# A nanobody against a Eubacteriales DNA-packaging protein

The nanobody covers a largely helical surface of a DNA-packaging protein from Eubacteriales, where leucines and alanines lie among charged side chains, and reaches onto a loop near the target's C-terminus.

Target sequence: MLEKIKLSMRITHNKLDYDISANIDACLCDLTRVGVVTAEKENDPLIIKSAELYCKWQYNYDGGAERYERAYVALRDSLSLCGDYNAK

Starting nanobody: QVQLVESGGGLVQPRGSLRLSCAASGFTSPISFVSWYRQAPGKEREMVSTILYYNDDTNYSDSVKGRFTISRDNAKNTVYLHMNSLKPEDTAVYYCNALIGFENPWGQGTQVTVSS

The predicted pose of the binder on its target:
Amino acid sequence: MLEKIKLSMRITHNKLDYDISANIDACLCDLTRVGVVTAEKENDPLIIKSAELYCKWQYNYDGGAERYERAYVALRDSLSLCGDYNAK
Amino acid sequence: QVQLVESGGGLVQPRGSLRLSCAASGFTSPISFVSWYRQAPGKEREMVSTILYYNDDTNYSDSVKGRFTISRDNAKNTVYLHMNSLKPEDTAVYYCNALIGFENPWGQGTQVTVSS
Repeated sequence: MLEKIKLSMRITHNKLDYDISANIDACLCDLTRVGVVTAEKENDPLIIKSAELYCKWQYNYDGGAERYERAYVALRDSLSLCGDYNAK
Repeated sequence: QVQLVESGGGLVQPRGSLRLSCAASGFTSPISFVSWYRQAPGKEREMVSTILYYNDDTNYSDSVKGRFTISRDNAKNTVYLHMNSLKPEDTAVYYCNALIGFENPWGQGTQVTVSS
């Protein structure tokens, strides 16, 4: 997960690794809070996309934080309703 | 620029049917999902149905389950909402919303009116 998020944000060094990992964990907690199943989905394309959007939001990537927040919320809420991703 | 264009709205009698289309253009990134929302006058916009492109998983709001079906045609980059057994309470502007790459565009909407 971490290396995929770094690639998405064009980060080639390790100086932010702990901070990015903490934000990935925060994303997974927020997904779980709304009923999205995240266990054993580290390589799931939509869980990865969620973490990418969440981190781009948190770090204001390209100045687009509000756009990434809205996209994250839309993806999170869509996942919470779909059978392969909801905990019911 | 990524664009979503809805079409297929109109005036229909109760228990009638309509097919809405959401055509996507202006993108090179993969689509993650397409959702249909609706908004009646004076009401909040509400989710109607979603299709996830990764695995074709779908969901429907309770108010439309069994009456509406979402589907897609990848060759046309188009998502359909097949609406059957229409009721006056289905009257609304219908919007599509998508996640394409990292963009979350909305269409301009199409009016559906079910006569009472």

Every structure and outcome here is a model's prediction, and none has been checked by experiment. Each candidate is compared with the working design, the best so far. Substitutions are always in the binder, and numbering runs sequentially along each chain, without an antibody scheme.

## CDR3 on the helices, CDR2 on the neighboring patch

G101S adds a side chain to a CDR3 glycine whose backbone hydrogen-bonds to target Lys49. The candidate underperforms in silico. The bond survives, and binder Leu52 gains contact with target Leu79, so the contacts do not explain the loss. The loop may need glycine's small size or backbone freedom.

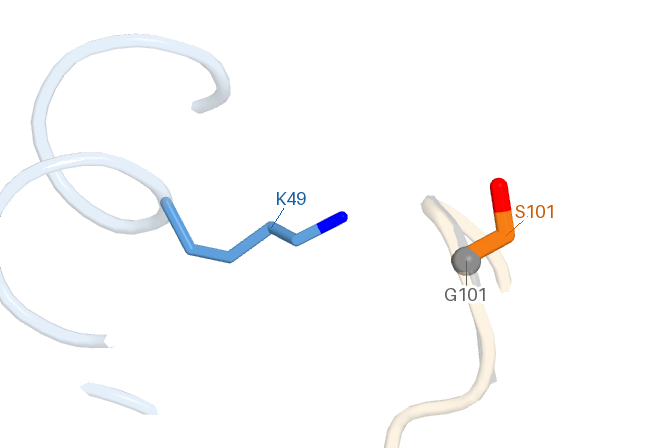
G101S beside target Lys49, with the old residue gray, the new one orange and the target blue. Only one of the repeated predictions is pictured each time, with dashes for its possible hydrogen bonds; a bond that most other predictions lack is treated as absent in the text.

S32F/N59I changes CDR1's Ser32, which grazes target Leu46 and Lys49, and CDR2's Asn59, which rests against target Leu81 and Cys82. The pair is predicted to be very harmful. The nanobody can no longer be placed reliably, and either hydrophobic replacement could be responsible.

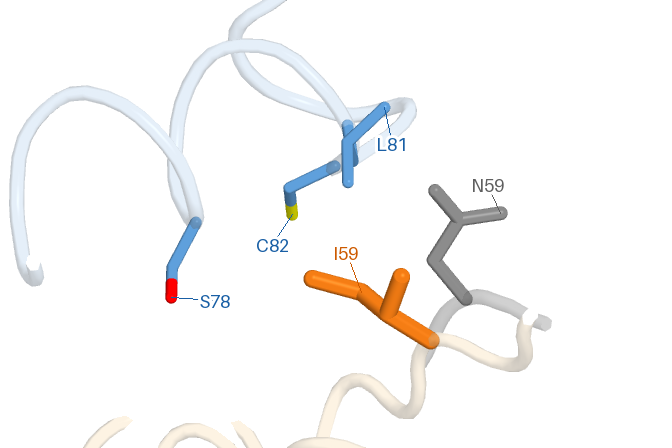
N59I with target Ser78, Leu81 and Cys82.

In CDR3, L99F puts an aromatic ring where leucine meets target Leu75. It underperforms badly in silico, leaving no dependable binding geometry. My inference is that the site suits an aliphatic side chain and has little room for a larger one.

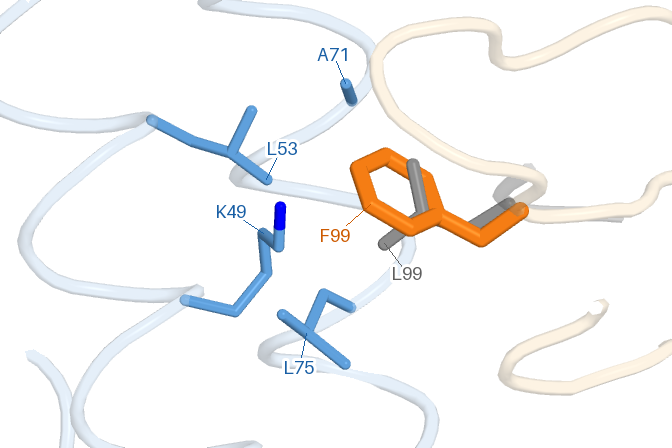
L99F among target Lys49, Leu53, Ala71 and Leu75.

T50S removes a methyl group from a CDR2 threonine that only brushes target Ser78. This is predicted to be harmful. The serine makes a similarly faint contact, now with target Cys82. Threonine's branch may fill space or steady its own strand.

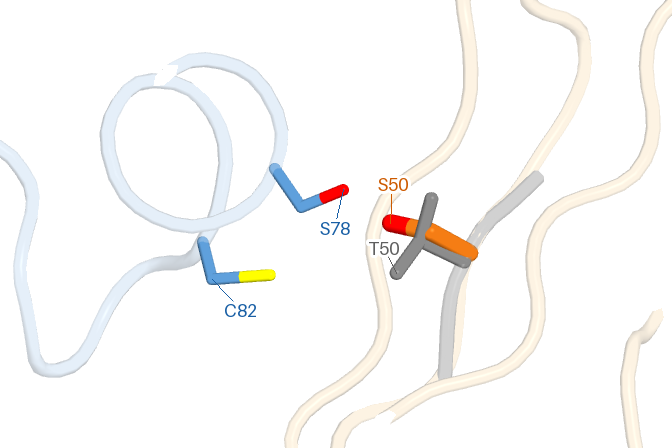
T50S near target Ser78 and Cys82.

L52V shortens a CDR2 leucine nestled against target Leu46, Cys82 and Tyr85. In silico, it underperforms the working design. Valine keeps the first two partners but loses Tyr85, although binder Phe33 picks up target Ser78. Leucine's reach probably matters for spanning this hydrophobic patch.

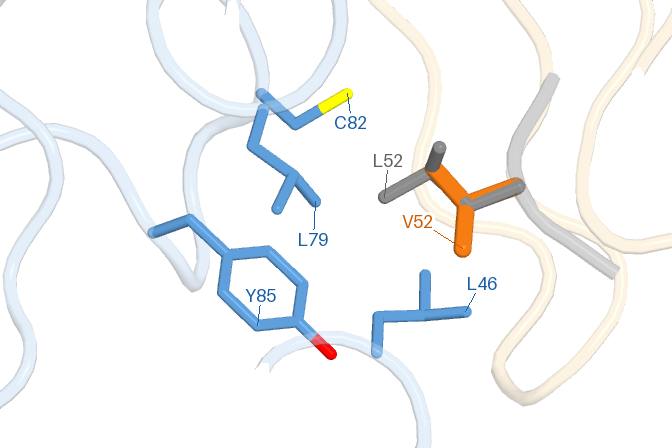
L52V with target Leu46, Leu79, Cys82 and Tyr85.

G101R places arginine at the glycine whose backbone bonds to target Lys49. The predicted harm is large, and the model finds no convincing arrangement of the complex. As with serine, losing glycine may disturb the loop, and a positive charge near lysine could compound that.

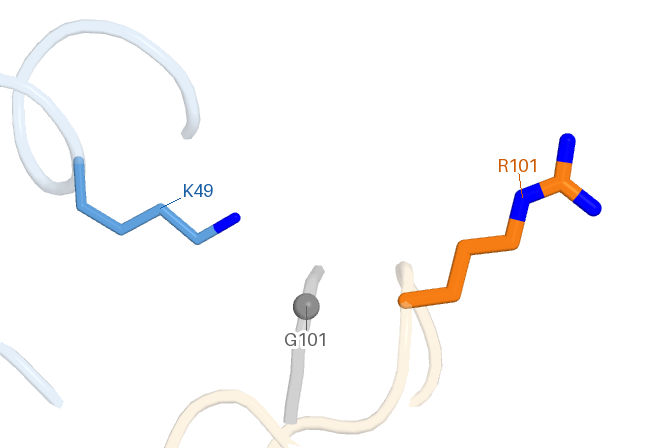
G101R next to target Lys49.

N55G/G101L puts leucine at the same glycine and removes the CDR2 asparagine that hydrogen-bonds to target Asp84. This candidate underperforms severely in silico, with no trustworthy contacts to read. The other position 101 variants make leucine the likelier cause, but the pair does not isolate it.

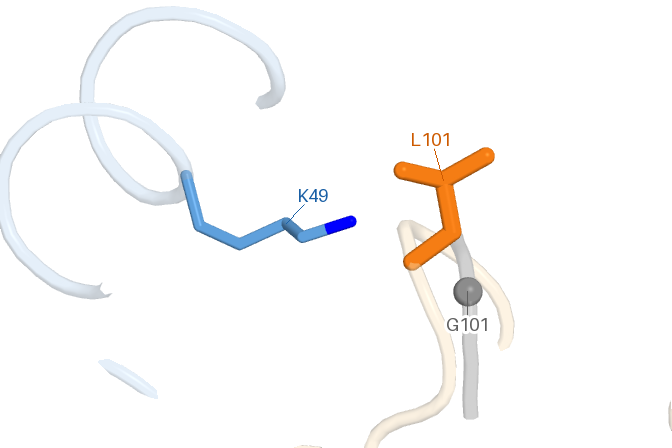
G101L near target Lys49, with the variant overlaid on the working design's pose.

## The target's C-terminal loop and helical face

D57H/F102V alters both regions. Binder Asp57 lies against target Cys82 and Asp84 and hydrogen-bonds to the backbone of Gly83 and Asp84, bringing like charges close. Binder Phe102 contacts target Lys49, Glu52, Leu53, Lys56 and Tyr68. The combination is predicted to be harmful.

His57 retains only Cys82 and the Gly83 bond, and Val102 only Tyr68. Binder Gly101 loses its bond to Lys49, while Leu99 gains target Ala71. Valine probably cannot replace a ring that spans leucine, tyrosine and the carbon stems of charged residues, though either substitution may contribute.

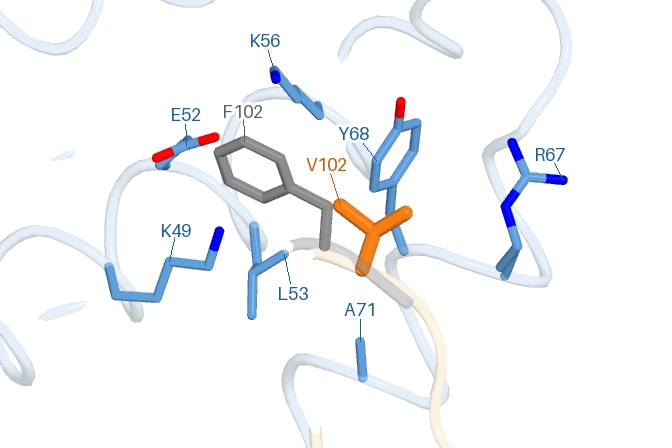
F102V among target Lys49, Glu52, Leu53, Lys56 and Tyr68.

D57S/N104D takes that aspartate away from the target loop and introduces another in CDR3, where Asn104 touches target Ala71. The result underperforms by a wide margin in silico, and its placement is uncertain. A carboxylate against alanine could be costly to desolvate, but the two effects cannot be separated.

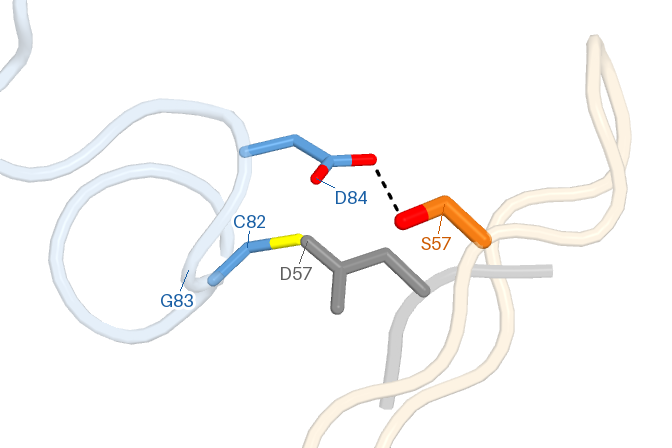
D57S beside target Cys82, Gly83 and Asp84.

F33L/L99R changes two residues that meet target Leu75, with Phe33 also covering target Ala74. It is predicted to be strongly harmful, and no credible complex emerges. Shrinking the ring or bringing a bulky charge onto this nonpolar surface could each explain that.

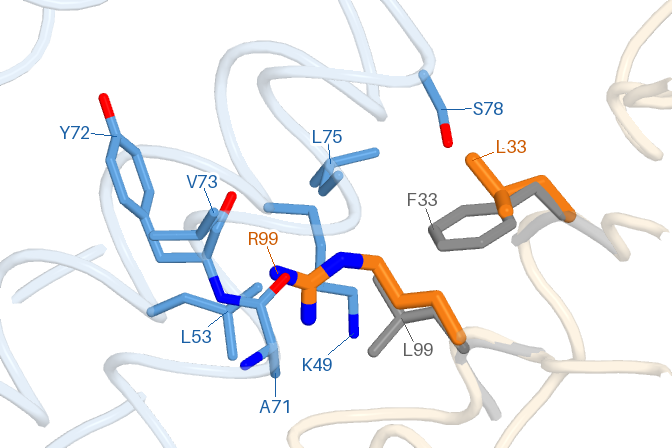
F33L/L99R overlaid on the working design's pose, near target Lys49, Leu53, Ala71, Leu75 and Ser78.

F102L/N104D replaces the ring between target Leu53 and Tyr68, along with the asparagine on target Ala71. In silico it underperforms heavily, without a well-defined binding mode. Both candidates carrying Asp104 fare poorly, which casts suspicion on it, although losing the ring may suffice.

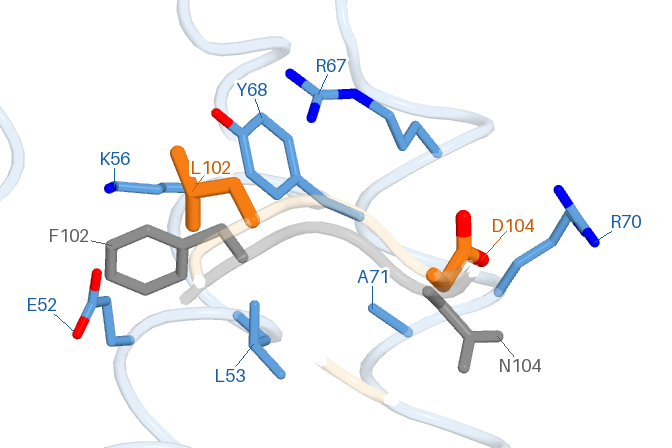
F102L/N104D with target Glu52, Leu53, Lys56, Tyr68 and Ala71.

N59M exchanges the amide against target Leu81 and Cys82 for a longer, nonpolar chain. This alone is predicted to be very harmful. The docking becomes too uncertain to reveal why, but alongside the Ile59 candidate it suggests a preference for a compact polar residue, despite the hydrophobic neighbors.

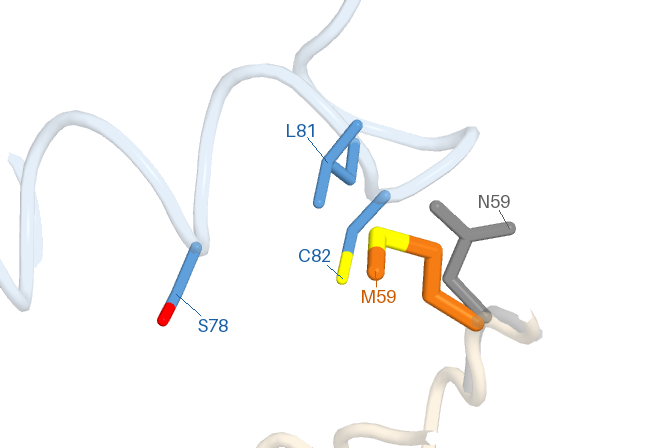
N59M superimposed on the working design's pose, with target Ser78, Leu81 and Cys82.

D57T neutralizes the aspartate that bonds to the backbone of target Gly83 and Asp84. The candidate underperforms in silico. Threonine touches Cys82 and Asp84 and hydrogen-bonds to the latter, but the backbone bonds disappear. Binder Phe33 and Thr50 gain target Ser78 and Cys82, respectively. Those gains and the charge relief apparently do not repay the lost bonds.

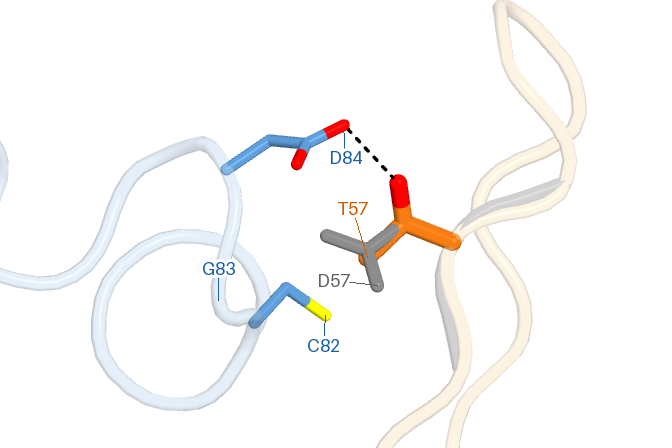
D57T against target Cys82, Gly83 and Asp84.

## The edges of the interface

Y54H, made on the still unchanged starting sequence, replaces a CDR2 tyrosine lying over target Pro45 and Leu46. It is predicted to be helpful and becomes the working design. Histidine keeps both contacts and also touches and hydrogen-bonds to target Tyr85, while binder Leu99 gains target Lys49. A smaller ring with polar nitrogens may suit this edge by combining packing with hydrogen bonding.

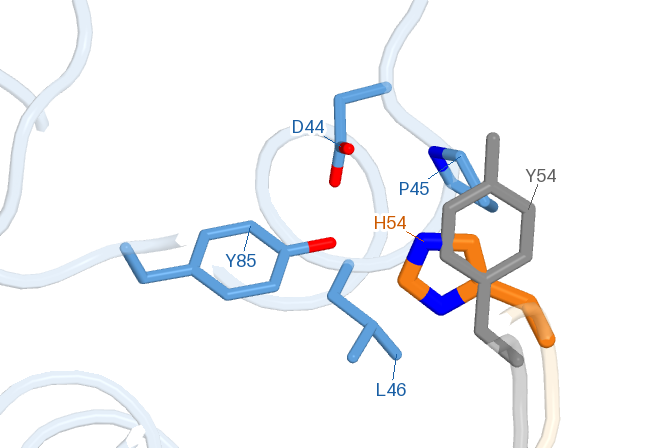
Y54H with target Asp44, Pro45, Leu46 and Tyr85.

S32Q/N104V lengthens the serine skimming target Leu46 and Lys49 and makes the residue on target Ala71 nonpolar. It greatly underperforms the His54 design in silico. Gln32 now sits against Leu46 and Lys49, and Val104 covers target Ala71 and Ala74. Binder Phe33 gains target Ser78, but Leu99 trades Lys49 and Leu53 for Ala71, and Phe102 loses Lys49. The added peripheral contacts may come at the price of shifting CDR3.

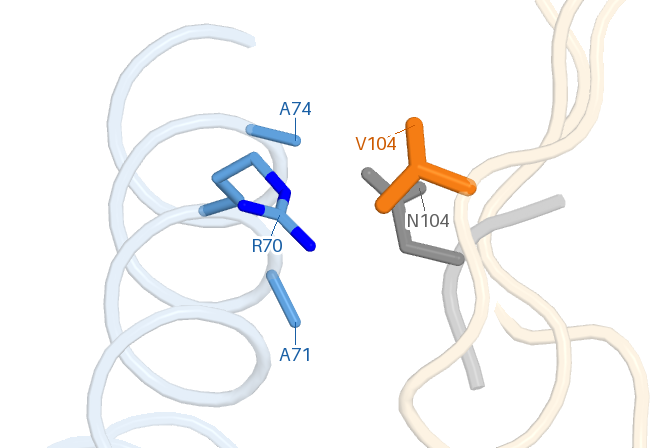
N104V beside target Arg70, Ala71 and Ala74.

N55G/D57S removes the asparagine bonded to target Asp84 and shortens the aspartate that grips the Gly83 and Asp84 backbone. This candidate outperforms the working design in silico, and both substitutions are kept. Ser57 preserves the backbone bonds and the Asp84 contact without a negative charge, while Gly55 scarcely reaches Asp84. Binder His54 gives up target Tyr85 for a hydrogen bond to target Asp44, Phe33 gains target Ser78, and Met47 loses target Leu81.

Serine plausibly relieves repulsion while keeping bonds that threonine loses and histidine only partly retains. Still, neither substitution can take sole credit, and each appeared earlier in a poor candidate with a different partner and without His54.

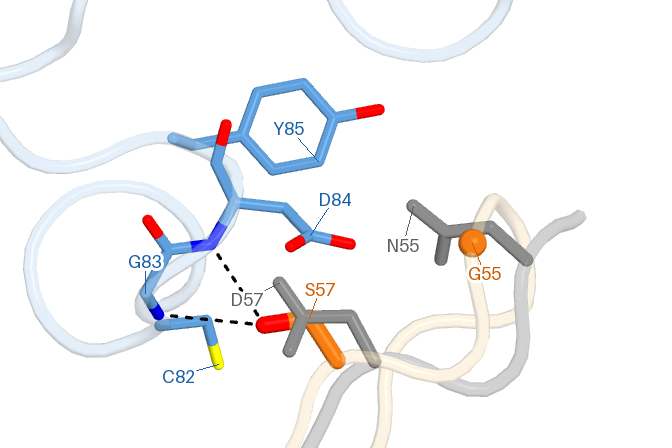
N55G/D57S along target Cys82, Gly83, Asp84 and Tyr85.

## The whole interface

The best design carries Y54H/N55G/D57S and far outperforms the start in silico, with a confidently modelled interface.

Final nanobody: QVQLVESGGGLVQPRGSLRLSCAASGFTSPISFVSWYRQAPGKEREMVSTILYHGDSTNYSDSVKGRFTISRDNAKNTVYLHMNSLKPEDTAVYYCNALIGFENPWGQGTQVTVSS

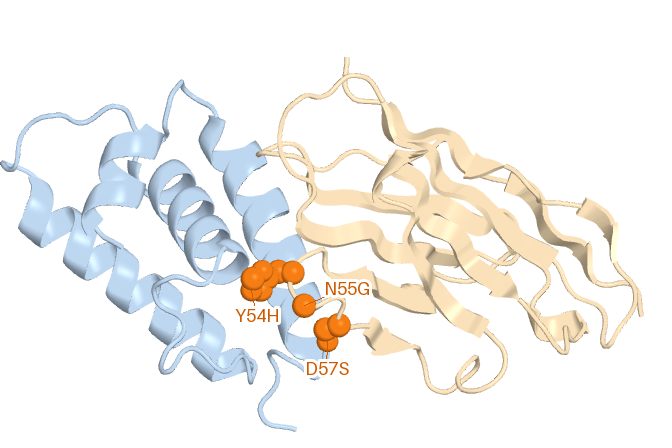
The final complex, with the target pale blue, the binder pale orange and the Y54H/N55G/D57S changes as orange spheres.

On the target's helices, the predictions favor closely fitted hydrophobic side chains: binder Phe102 between target Leu53 and Tyr68, and Phe33 and Leu99 over target Leu75. The evidence for the phenylalanines comes from contacts and paired substitutions. Glycine is preferred at binder position 101, bonding through its backbone to target Lys49. In the final model, binder Glu103 also forms a salt bridge with target Arg67, though no candidate probes it.

In CDR2, the predictions favor threonine at 50, leucine's reach at 52, histidine at 54 and asparagine at 59. Glycine at 55 works together with a small, neutral serine at 57 that holds the target loop's backbone. They argue against side chains at 101, extra bulk at 99, trimming 50 or 52, and hydrophobic replacements at 59. Less directly, they also discourage enlarging Ser32 or replacing Asn104 with aspartate or valine.